Biochemist: The target is bacterial Peptidase C60: MSSVVNKTLKSSLLLLLVLAGCQSGSPPDATKPEKPKQTETTTSSSSTPSEKVDEEAFIPTRITIPTLDVKANIEVVGKDKQGRMDVPKQTDQVAWYKYGAKAGQTGNVVLAGHLDDQEGPAVFYDLAKIKKGQRIEVTGKTGQQVSYVVTNVMSYPVDEAPVGSIFGATVMNKLTLISCIGTFSESKGYDQRLVVTAEQDE

The starting nanobody, numbered sequentially along its chain, is: QVKLEESGGGLVQAGGSLRLSCAASGSISLIINIGWFRQAPGKEREFVADIRSGRGWTYYADSVKGRFTIYRDNYKNTVYLQMNSLKPEDTAVYYCNAAVVGEIDDYWGQGTQVTVSS

The two are predicted to dock like this:
């Protein structure tokens, strides 16, 4: 019986299983770290979005999620030796997958960030509390800005994550945020992936 | 869905100890944090302590720091609140509370009475 294993899925699954930022080998430090505070909000009264002002697609360099008080720089990442998306080296930064879409264009912009490490909360510590309808702002190097509105918040077991929809092509102007959640073990890290999907606000 | 069942309340003299339990069931892998609030008669419900899923980071209200300890048993899916050096002002109904991924409203238990006599 030839098992018809026309599966490219195995390669894609490896891509998700190795978001290494969700693993750490140390016990929780339950006493000291306060949540990350990025209270330096750019609450400038400028609420005039200029997403259509002669804009073209841009490399994301900064992310803001006002309702969660997230404000972070974005590093550019590629793949590791096993073909999986790399994670940011600093826990206070977000990573942009360079083989995904740029901000403001058709396609799927993929960002990832750490939940925590053995020293405390990281950039996406509170990401799981984001709600449908909330805004995510992405900024480029020269001040380009695009706003995305959350459409879905889901978690998946690591071995059941829908890699095709998380990383896949789309005809929409889509943003996907990835972090960790669930049960932590020192041998395997977090057992769930948190996936937040948003679409560009017109 | 998540269900929360509290136990362990009762009457105790000032300076005494109690341990509250909150057993969680249902979609527990979606719990972000689980913990305790309390409400004294005629007062607003207030935060007491919680513990985050995953690495187990804990947070405490200032009024209970050093006296109360929150911890969990992942095998039993139960969160405990150890309350030491109890004071009459700790008298309240204690509610277990859980925040869940993708849900606007938190889950609440039915509450358990703690009464601290002077």
């Amino acid at each position: 019986m030839s098992s018809v294993v026309n599966k490219t899925l195995k390669s894609s699954l490896l891509l998700l299983l190795v978001l290494a930022g969700c693993q750490s080998g140390s016990p929780p430090d339950a006493t000291k770290p306060e949540k990350p505070k990025q209270t330096e909000t750019t609450t400038s009264s400028s609420s005039t979005p200029s997403e259509k002002v002669d804009e073209e697609a841009f490399i994301p360099t900064r992310i803001t999620i006002p309702t969660l008080d997230v404000k972070a720089n974005i590093e550019v990442v590629g793949k590791d030796k096993q073909g999986r998306m790399d994670v940011p080296k600093q826990t206070d930064q977000v990573a942009w997958y360079k083989y995904g879409a740029k901000a403001g264009q058709t396609g799927n912009v993929v960002l990832a960030g750490h939940l925590d490490d053995q020293e405390g909360p990281a950039v996406f510590y509170d990401l799981a509390k984001i709600k449908k309808g909330q805004r995510i702002e992405v900024t480029g190097k020269t001040g380009q800005q695009v706003s995305y509105v959350v459409t879905n918040v889901m978690s998946y077991p690591v071995d059941e994550a829908p890699v095709g929809s998380i990383f896949g092509a789309t005809v929409m102007n889509k943003l996907t945020l990835i972090s960790c959640i669930g049960t932590f073990s020192e041998s395997k890290g977090y057992d769930q992936r948190l996936v937040v999907t948003a679409e560009q606000d017109e | 869905q998540v269900k929360l069942e509290e136990s362990g309340g009762g009457l105790v003299q000032a300076g005494g100890s109690l341990r509250l339990s909150c057993a969680a069931s249902g979609s527990i892998s979606l719990i972000i944090n689980i913990g305790w609030f309390r409400q004294a008669p005629g007062k607003e419900r207030e935060f007491v302590a919680d513990i985050r899923s995953g690495r187990g980071w804990t947070y405490y209200a200032d009024s209970v720091k050093g006296r109360f300890t929150i911890y969990r048993d992942n095998y039993k899916n139960t969160v405990y609140l150890q309350m030491n050096s109890l004071k009459p002002e700790d008298t309240a109904v204690y509610y277990c509370n859980a925040a869940v991924v993708g849900e606007i409203d938190d889950y609440w238990g039915q509450g358990t009475q703690v009464t601290v006599s002077s």

Structural biologist: The structures and binding effects may be plausible, but all are computed rather than measured.

Biochemist: If we swap in I to W at binder position 104, does it hold the target any differently?

Structural biologist: Not really; predicted binding is about the same. In CDR3, I104 grazes the target's K131. Tryptophan rests against that lysine more fully, to no evident benefit, so the starting design remains the incumbent.

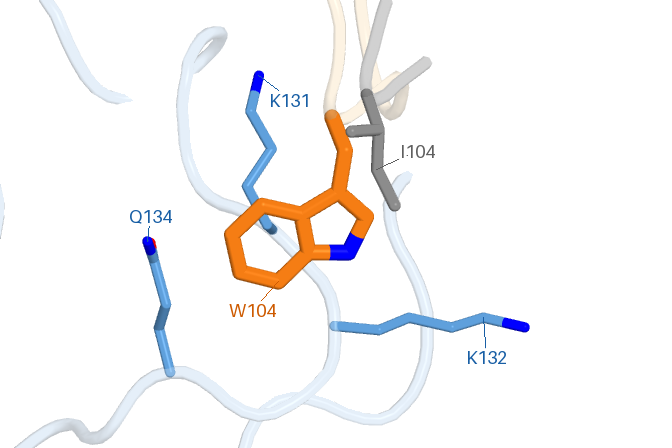
I to W at position 104 near target K131, K132 and Q134, with the old side chain gray, the new one orange and target residues blue. Throughout, dashed lines are the polar contacts of just the one model drawn; the description keeps to bonds found in a majority of the models.

Biochemist: How would binding shift with Y to G at 59 and I to F at 104?

Structural biologist: It is predicted to barely move, so neither is kept. Glycine gives up the hydrogen bond and packing between CDR2's Y59 and the target's helical Y125, while F104 settles against K131. Either Y59 is dispensable or the effects cancel.

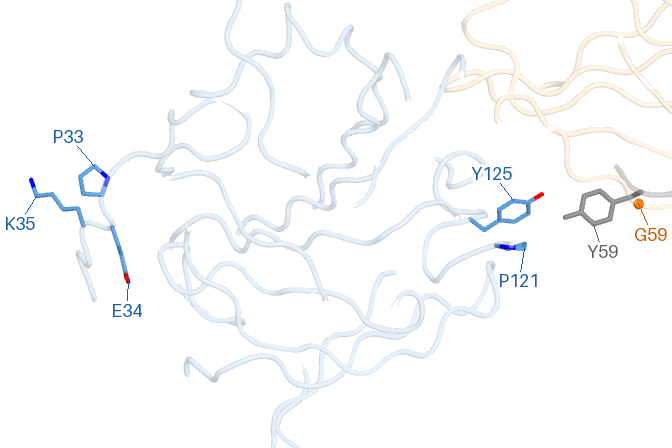
Y to G at position 59, with target P121 and Y125.

Biochemist: Choose a label for L to T at 30, N to S at 33 and R to L at 55: beneficial, detrimental or neutral.

Structural biologist: Severely detrimental, by prediction, with no reliable bound arrangement. CDR1's L30 and N33 only brush the target, but CDR2's R55 forms a salt bridge with target D116 and lies against D117, Q118 and F184. Leucine cannot pair with an acid, making it the likeliest culprit of the three.

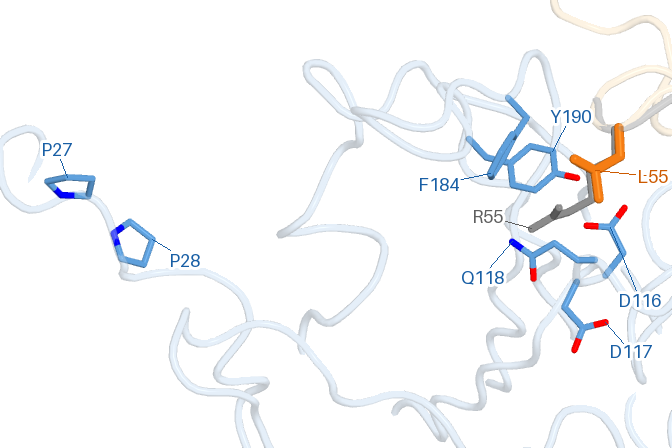
R to L at position 55, with target D116, D117, Q118 and F184.

Biochemist: Does S to N at 53 alter the binder's hold?

Structural biologist: Yes, it holds better in the prediction and becomes the incumbent. Serine in CDR2 skims the target's G182, and the longer asparagine also reaches T183. Meanwhile, binder R52 loses its salt bridge to target D126, so the contacts don't readily explain the gain.

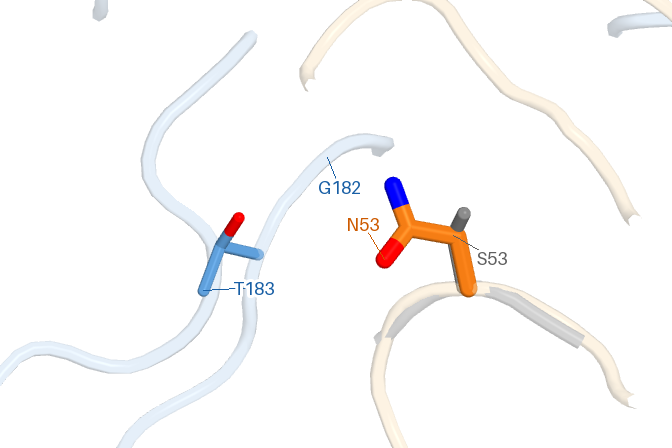
S to N at position 53, with target G182 and T183.

Biochemist: What shift would Y to M at 59 bring?

Structural biologist: Little is expected, and the incumbent stays. Methionine loses the tyrosine's contacts with target Y125, while R52's bridge to D126 returns. Y59 again looks dispensable.

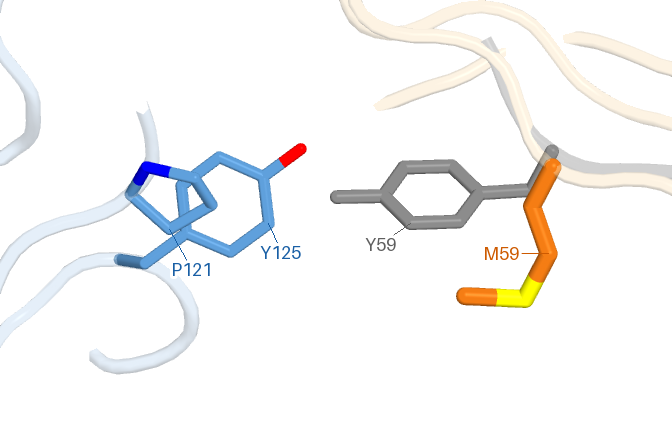
Y to M at position 59, with target P121 and Y125.

Biochemist: Which label fits R to H at 55?

Structural biologist: Detrimental, with a large predicted loss and no trustworthy placement on the target. This replacement isolates R55. Histidine is shorter and mostly uncharged, so it probably cannot both pair with target D116 and stretch alongside F184.

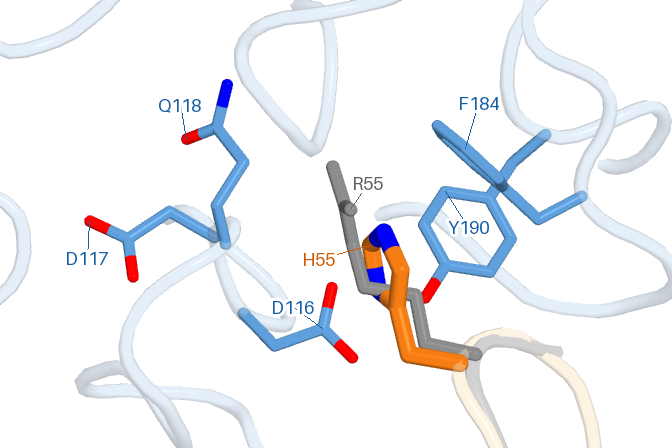
R to H at position 55, with target D116, D117, Q118 and F184.

Biochemist: With I to T at 34, is the grip any different?

Structural biologist: Not really, as modelled, so it isn't adopted. Neither side chain at this CDR1 position keeps steady contact with the target.

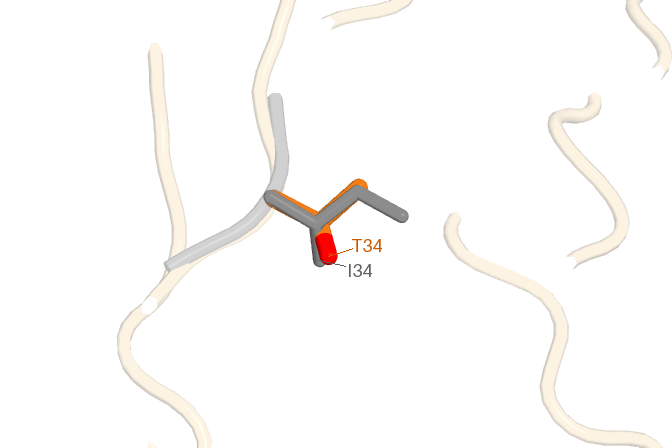
I to T at position 34, with the old binder laid onto the new pose and no target residue close enough to draw.

Biochemist: How would binding respond to N to T at 33, W to Y at 57 and V to I at 101?

Structural biologist: It is predicted to weaken sharply, leaving the pose uncertain. In the incumbent, CDR2's W57 hydrogen-bonds to target D116 and covers Q118 to G120 and Y125. CDR3's V101 meets the strand residue I181, and N33 brushes K129. A smaller ring or a bulkier 101 could spoil the fit, but the effects can't be separated.

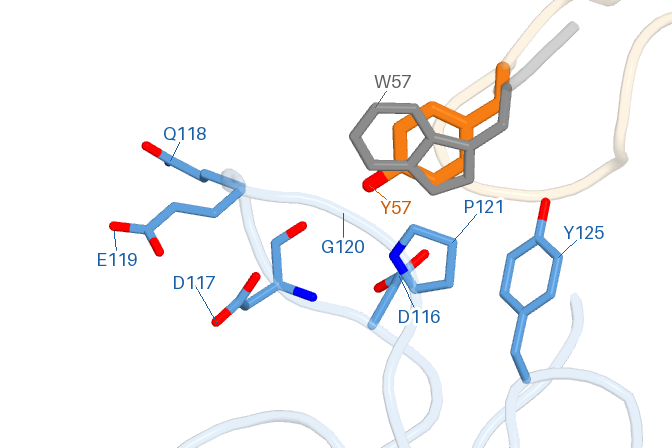
W to Y at position 57, with target D116 to P121 and Y125.

Biochemist: Your label for N to S at 53, W to Y at 57 and I to S at 104?

Structural biologist: Detrimental; predicted binding falls. Y57 still lies against target D116, G120 and Y125, but its hydrogen bond goes to D117's backbone, and the packing with Q118 and E119 disappears. S104 just skims K131. Serine at 53 undoes the earlier gain, so tyrosine can't take all the blame.

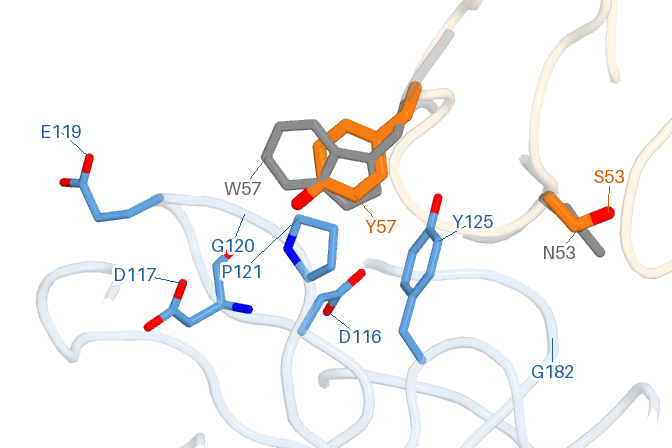
W to Y at position 57 and N to S at 53, with target D116, D117, G120, Y125 and G182.

Biochemist: Swap in I to V at 34, R to P at 52 and I to V at 104. Does the hold change?

Structural biologist: Yes, the prediction is far weaker, with no dependable pose. CDR2's R52 lies against target Y125 and hydrogen-bonds to its backbone. Proline lacks that reach and donor and may distort the loop. I suspect it more than the mild valine replacements.

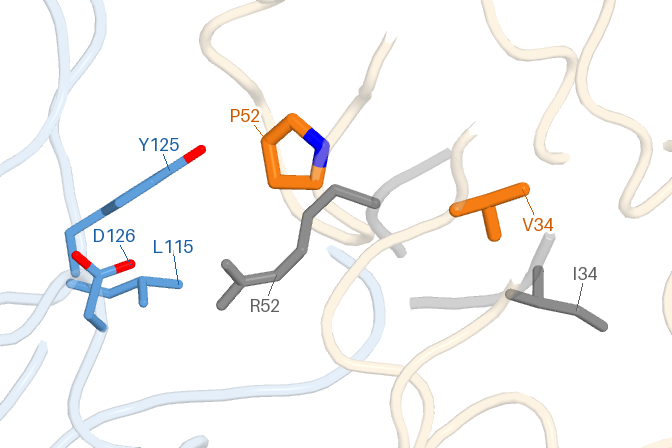
R to P at position 52 and I to V at 34, with target L115, Y125 and D126.

Biochemist: Where would binding go with R to G at 55, W to L at 57 and Y to F at 59?

Structural biologist: Steeply down, by prediction, and no convincing complex emerges. The side chains that bond to target D116 from 55 and 57 both go, along with Y59's hydroxyl. Losing R55 might alone suffice.

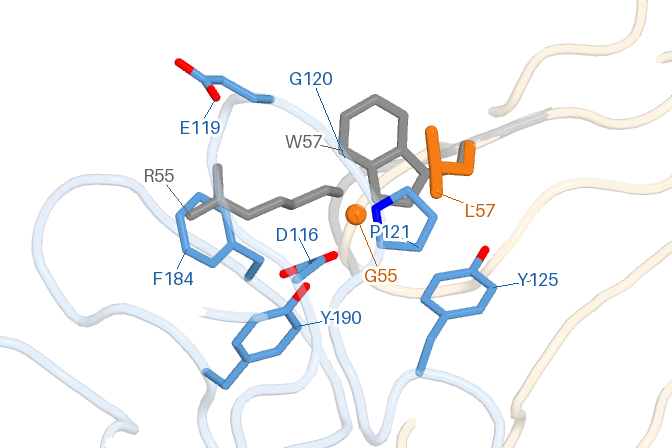
W to L at position 57 and R to G at 55, laid onto the earlier design's pose, with target D116, G120, Y125 and F184.

Biochemist: How would you label R to Y at 55 with Y to R at 59?

Structural biologist: Strongly detrimental in the prediction, with the binder's placement unresolved. Tyrosine offers target D116 no positive charge, and an arginine over at 59 apparently cannot compensate.

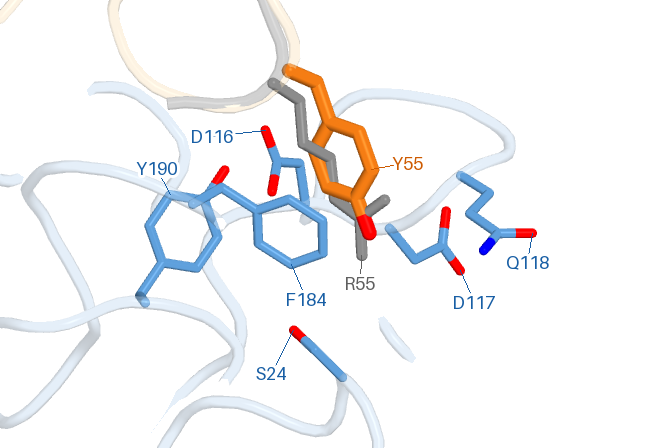
R to Y at position 55, with target D116, D117, Q118 and F184.

Biochemist: Does the binder hold differently with G to L at 102?

Structural biologist: Yes, it is predicted to hold less well. This CDR3 glycine lightly touches target A128 and V153. Leucine presses against V153, and R52's bridge to D126 returns, yet the variant is worse. Perhaps the loop needs glycine's flexibility or small size.

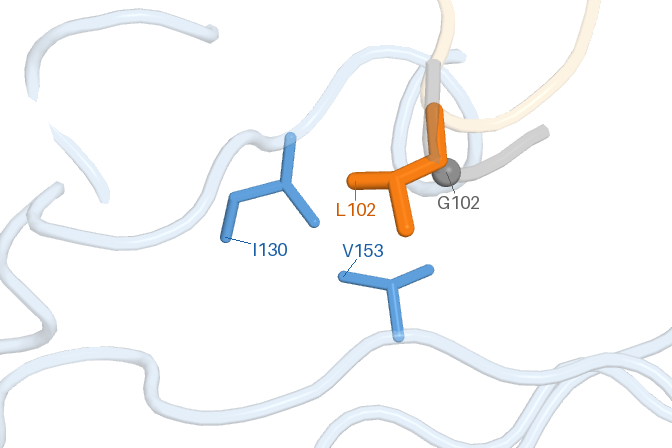
G to L at position 102, with target I130 and V153.

Biochemist: What shift follows L to M at 30 and R to S at 52?

Structural biologist: A large expected weakening. M30 grazes target S155 just as leucine does, but short S52 loses the backbone hydrogen bond to Y125 and hardly reaches that residue. Y59's bond to Y125 goes too, while W57 gains contact with P121. Losing arginine is the likelier cause.

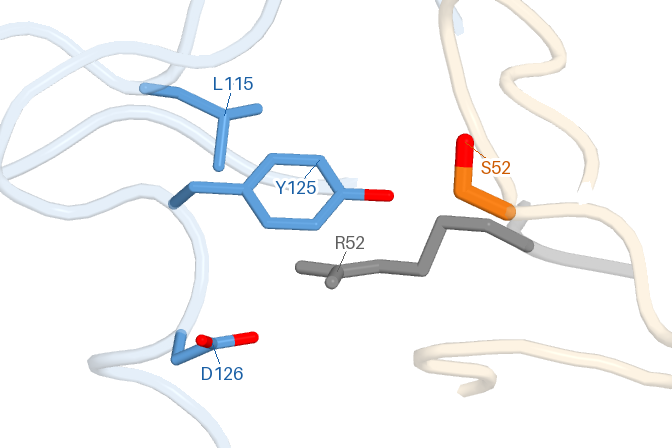
R to S at position 52, with target L115, Y125 and D126.

Biochemist: Pick a label for I to T at 28 with I to E at 104.

Structural biologist: Beneficial, as computed, and both pass into the new incumbent. CDR1's position 28 has no steady target contact before or after, and E104 still only skims K131. An acid near that lysine may help, as may shedding hydrophobic surface, but no salt bridge appears and neither replacement is isolated.

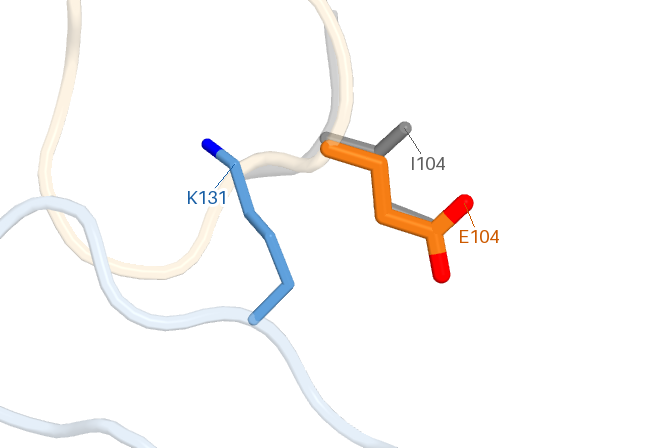
I to E at position 104, with target K131.

Biochemist: Is the hold different with S to N at 29, I to T at 34 and A to P at 99?

Structural biologist: Yes, it is predicted to improve, and all three are carried forward. CDR1's N29 brushes target G182 as well as Q192, CDR3's P99 now grazes K129, and T34 stays clear. Binder N33 gains a hydrogen bond to K129, while Y59 leaves Y125. Proline may steady the loop, though the credit can't be assigned.

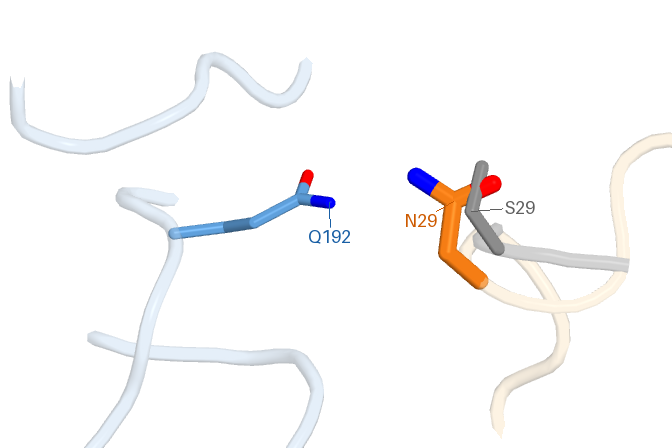
S to N at position 29, with target Q192.

Biochemist: How would binding shift with N to D at 33 and W to P at 57?

Structural biologist: It is expected to weaken greatly. D33 turns the hydrogen bond with target K129 into a salt bridge, and R52 pairs with D126 but also sits near the like-charged K129. P57 contacts only P121, giving up tryptophan's bond to D116 and its cover of E119, G120 and Y125. That loss plausibly outweighs the new charge pairs.

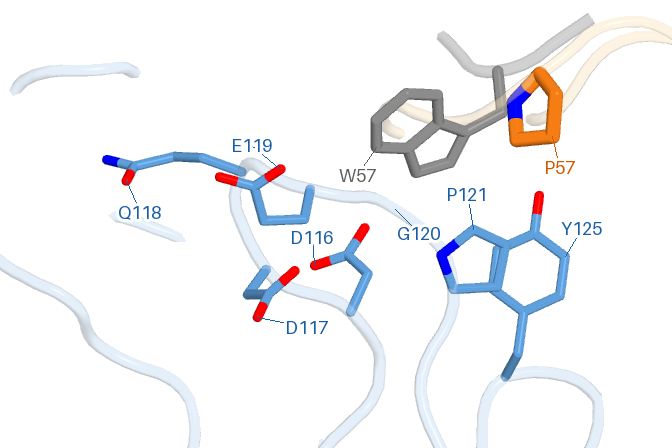
W to P at position 57, with target D116 to P121 and Y125.

Biochemist: Which design is best overall?

Structural biologist: The incumbent, carrying T28, N29, T34, N53, P99 and E104. It has a confidently modelled interface and is predicted to bind far better than the start: QVKLEESGGGLVQAGGSLRLSCAASGSTNLIINTGWFRQAPGKEREFVADIRNGRGWTYYADSVKGRFTIYRDNYKNTVYLQMNSLKPEDTAVYYCNAPVVGEEDDYWGQGTQVTVSS

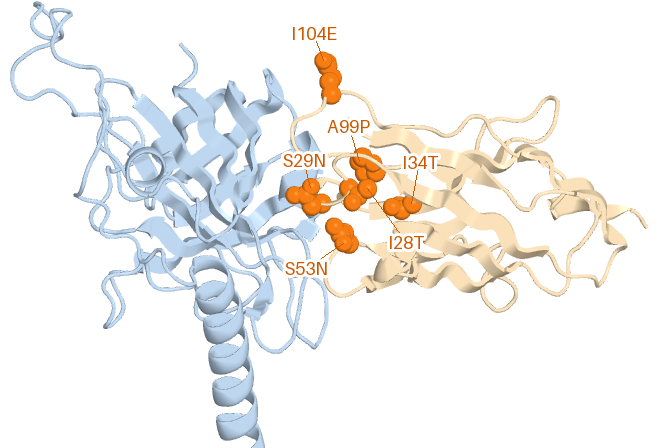
The final complex, with the target pale blue, the binder pale orange and side chains that differ from the start as orange spheres.

Biochemist: What does this target want from a binder?

Structural biologist: The predictions favor a CDR2 with a long, positive arginine at 55 for the target's acidic D116 loop, a broad, hydrogen-bonding tryptophan at 57, and arginine at 52 against Y125. The evidence is cleanest for 55, since the other two change only alongside further replacements. Elsewhere, the binder's hydrophobic I32 meets A128 and K129, polar N33 bonds to K129, V101 meets I181, and E103's backbone bonds to K131.

The predicted gains come from largely polar replacements around that core, most clearly asparagine at 53, while Y59 appears optional. The predictions argue against shortening or neutralizing the core CDR2 side chains and against leucine's bulk at 102. Extra contact is no guarantee either: aromatics at 104 bring no evident gain, and the salt bridge from R52 to D126 doesn't track with better predicted binding.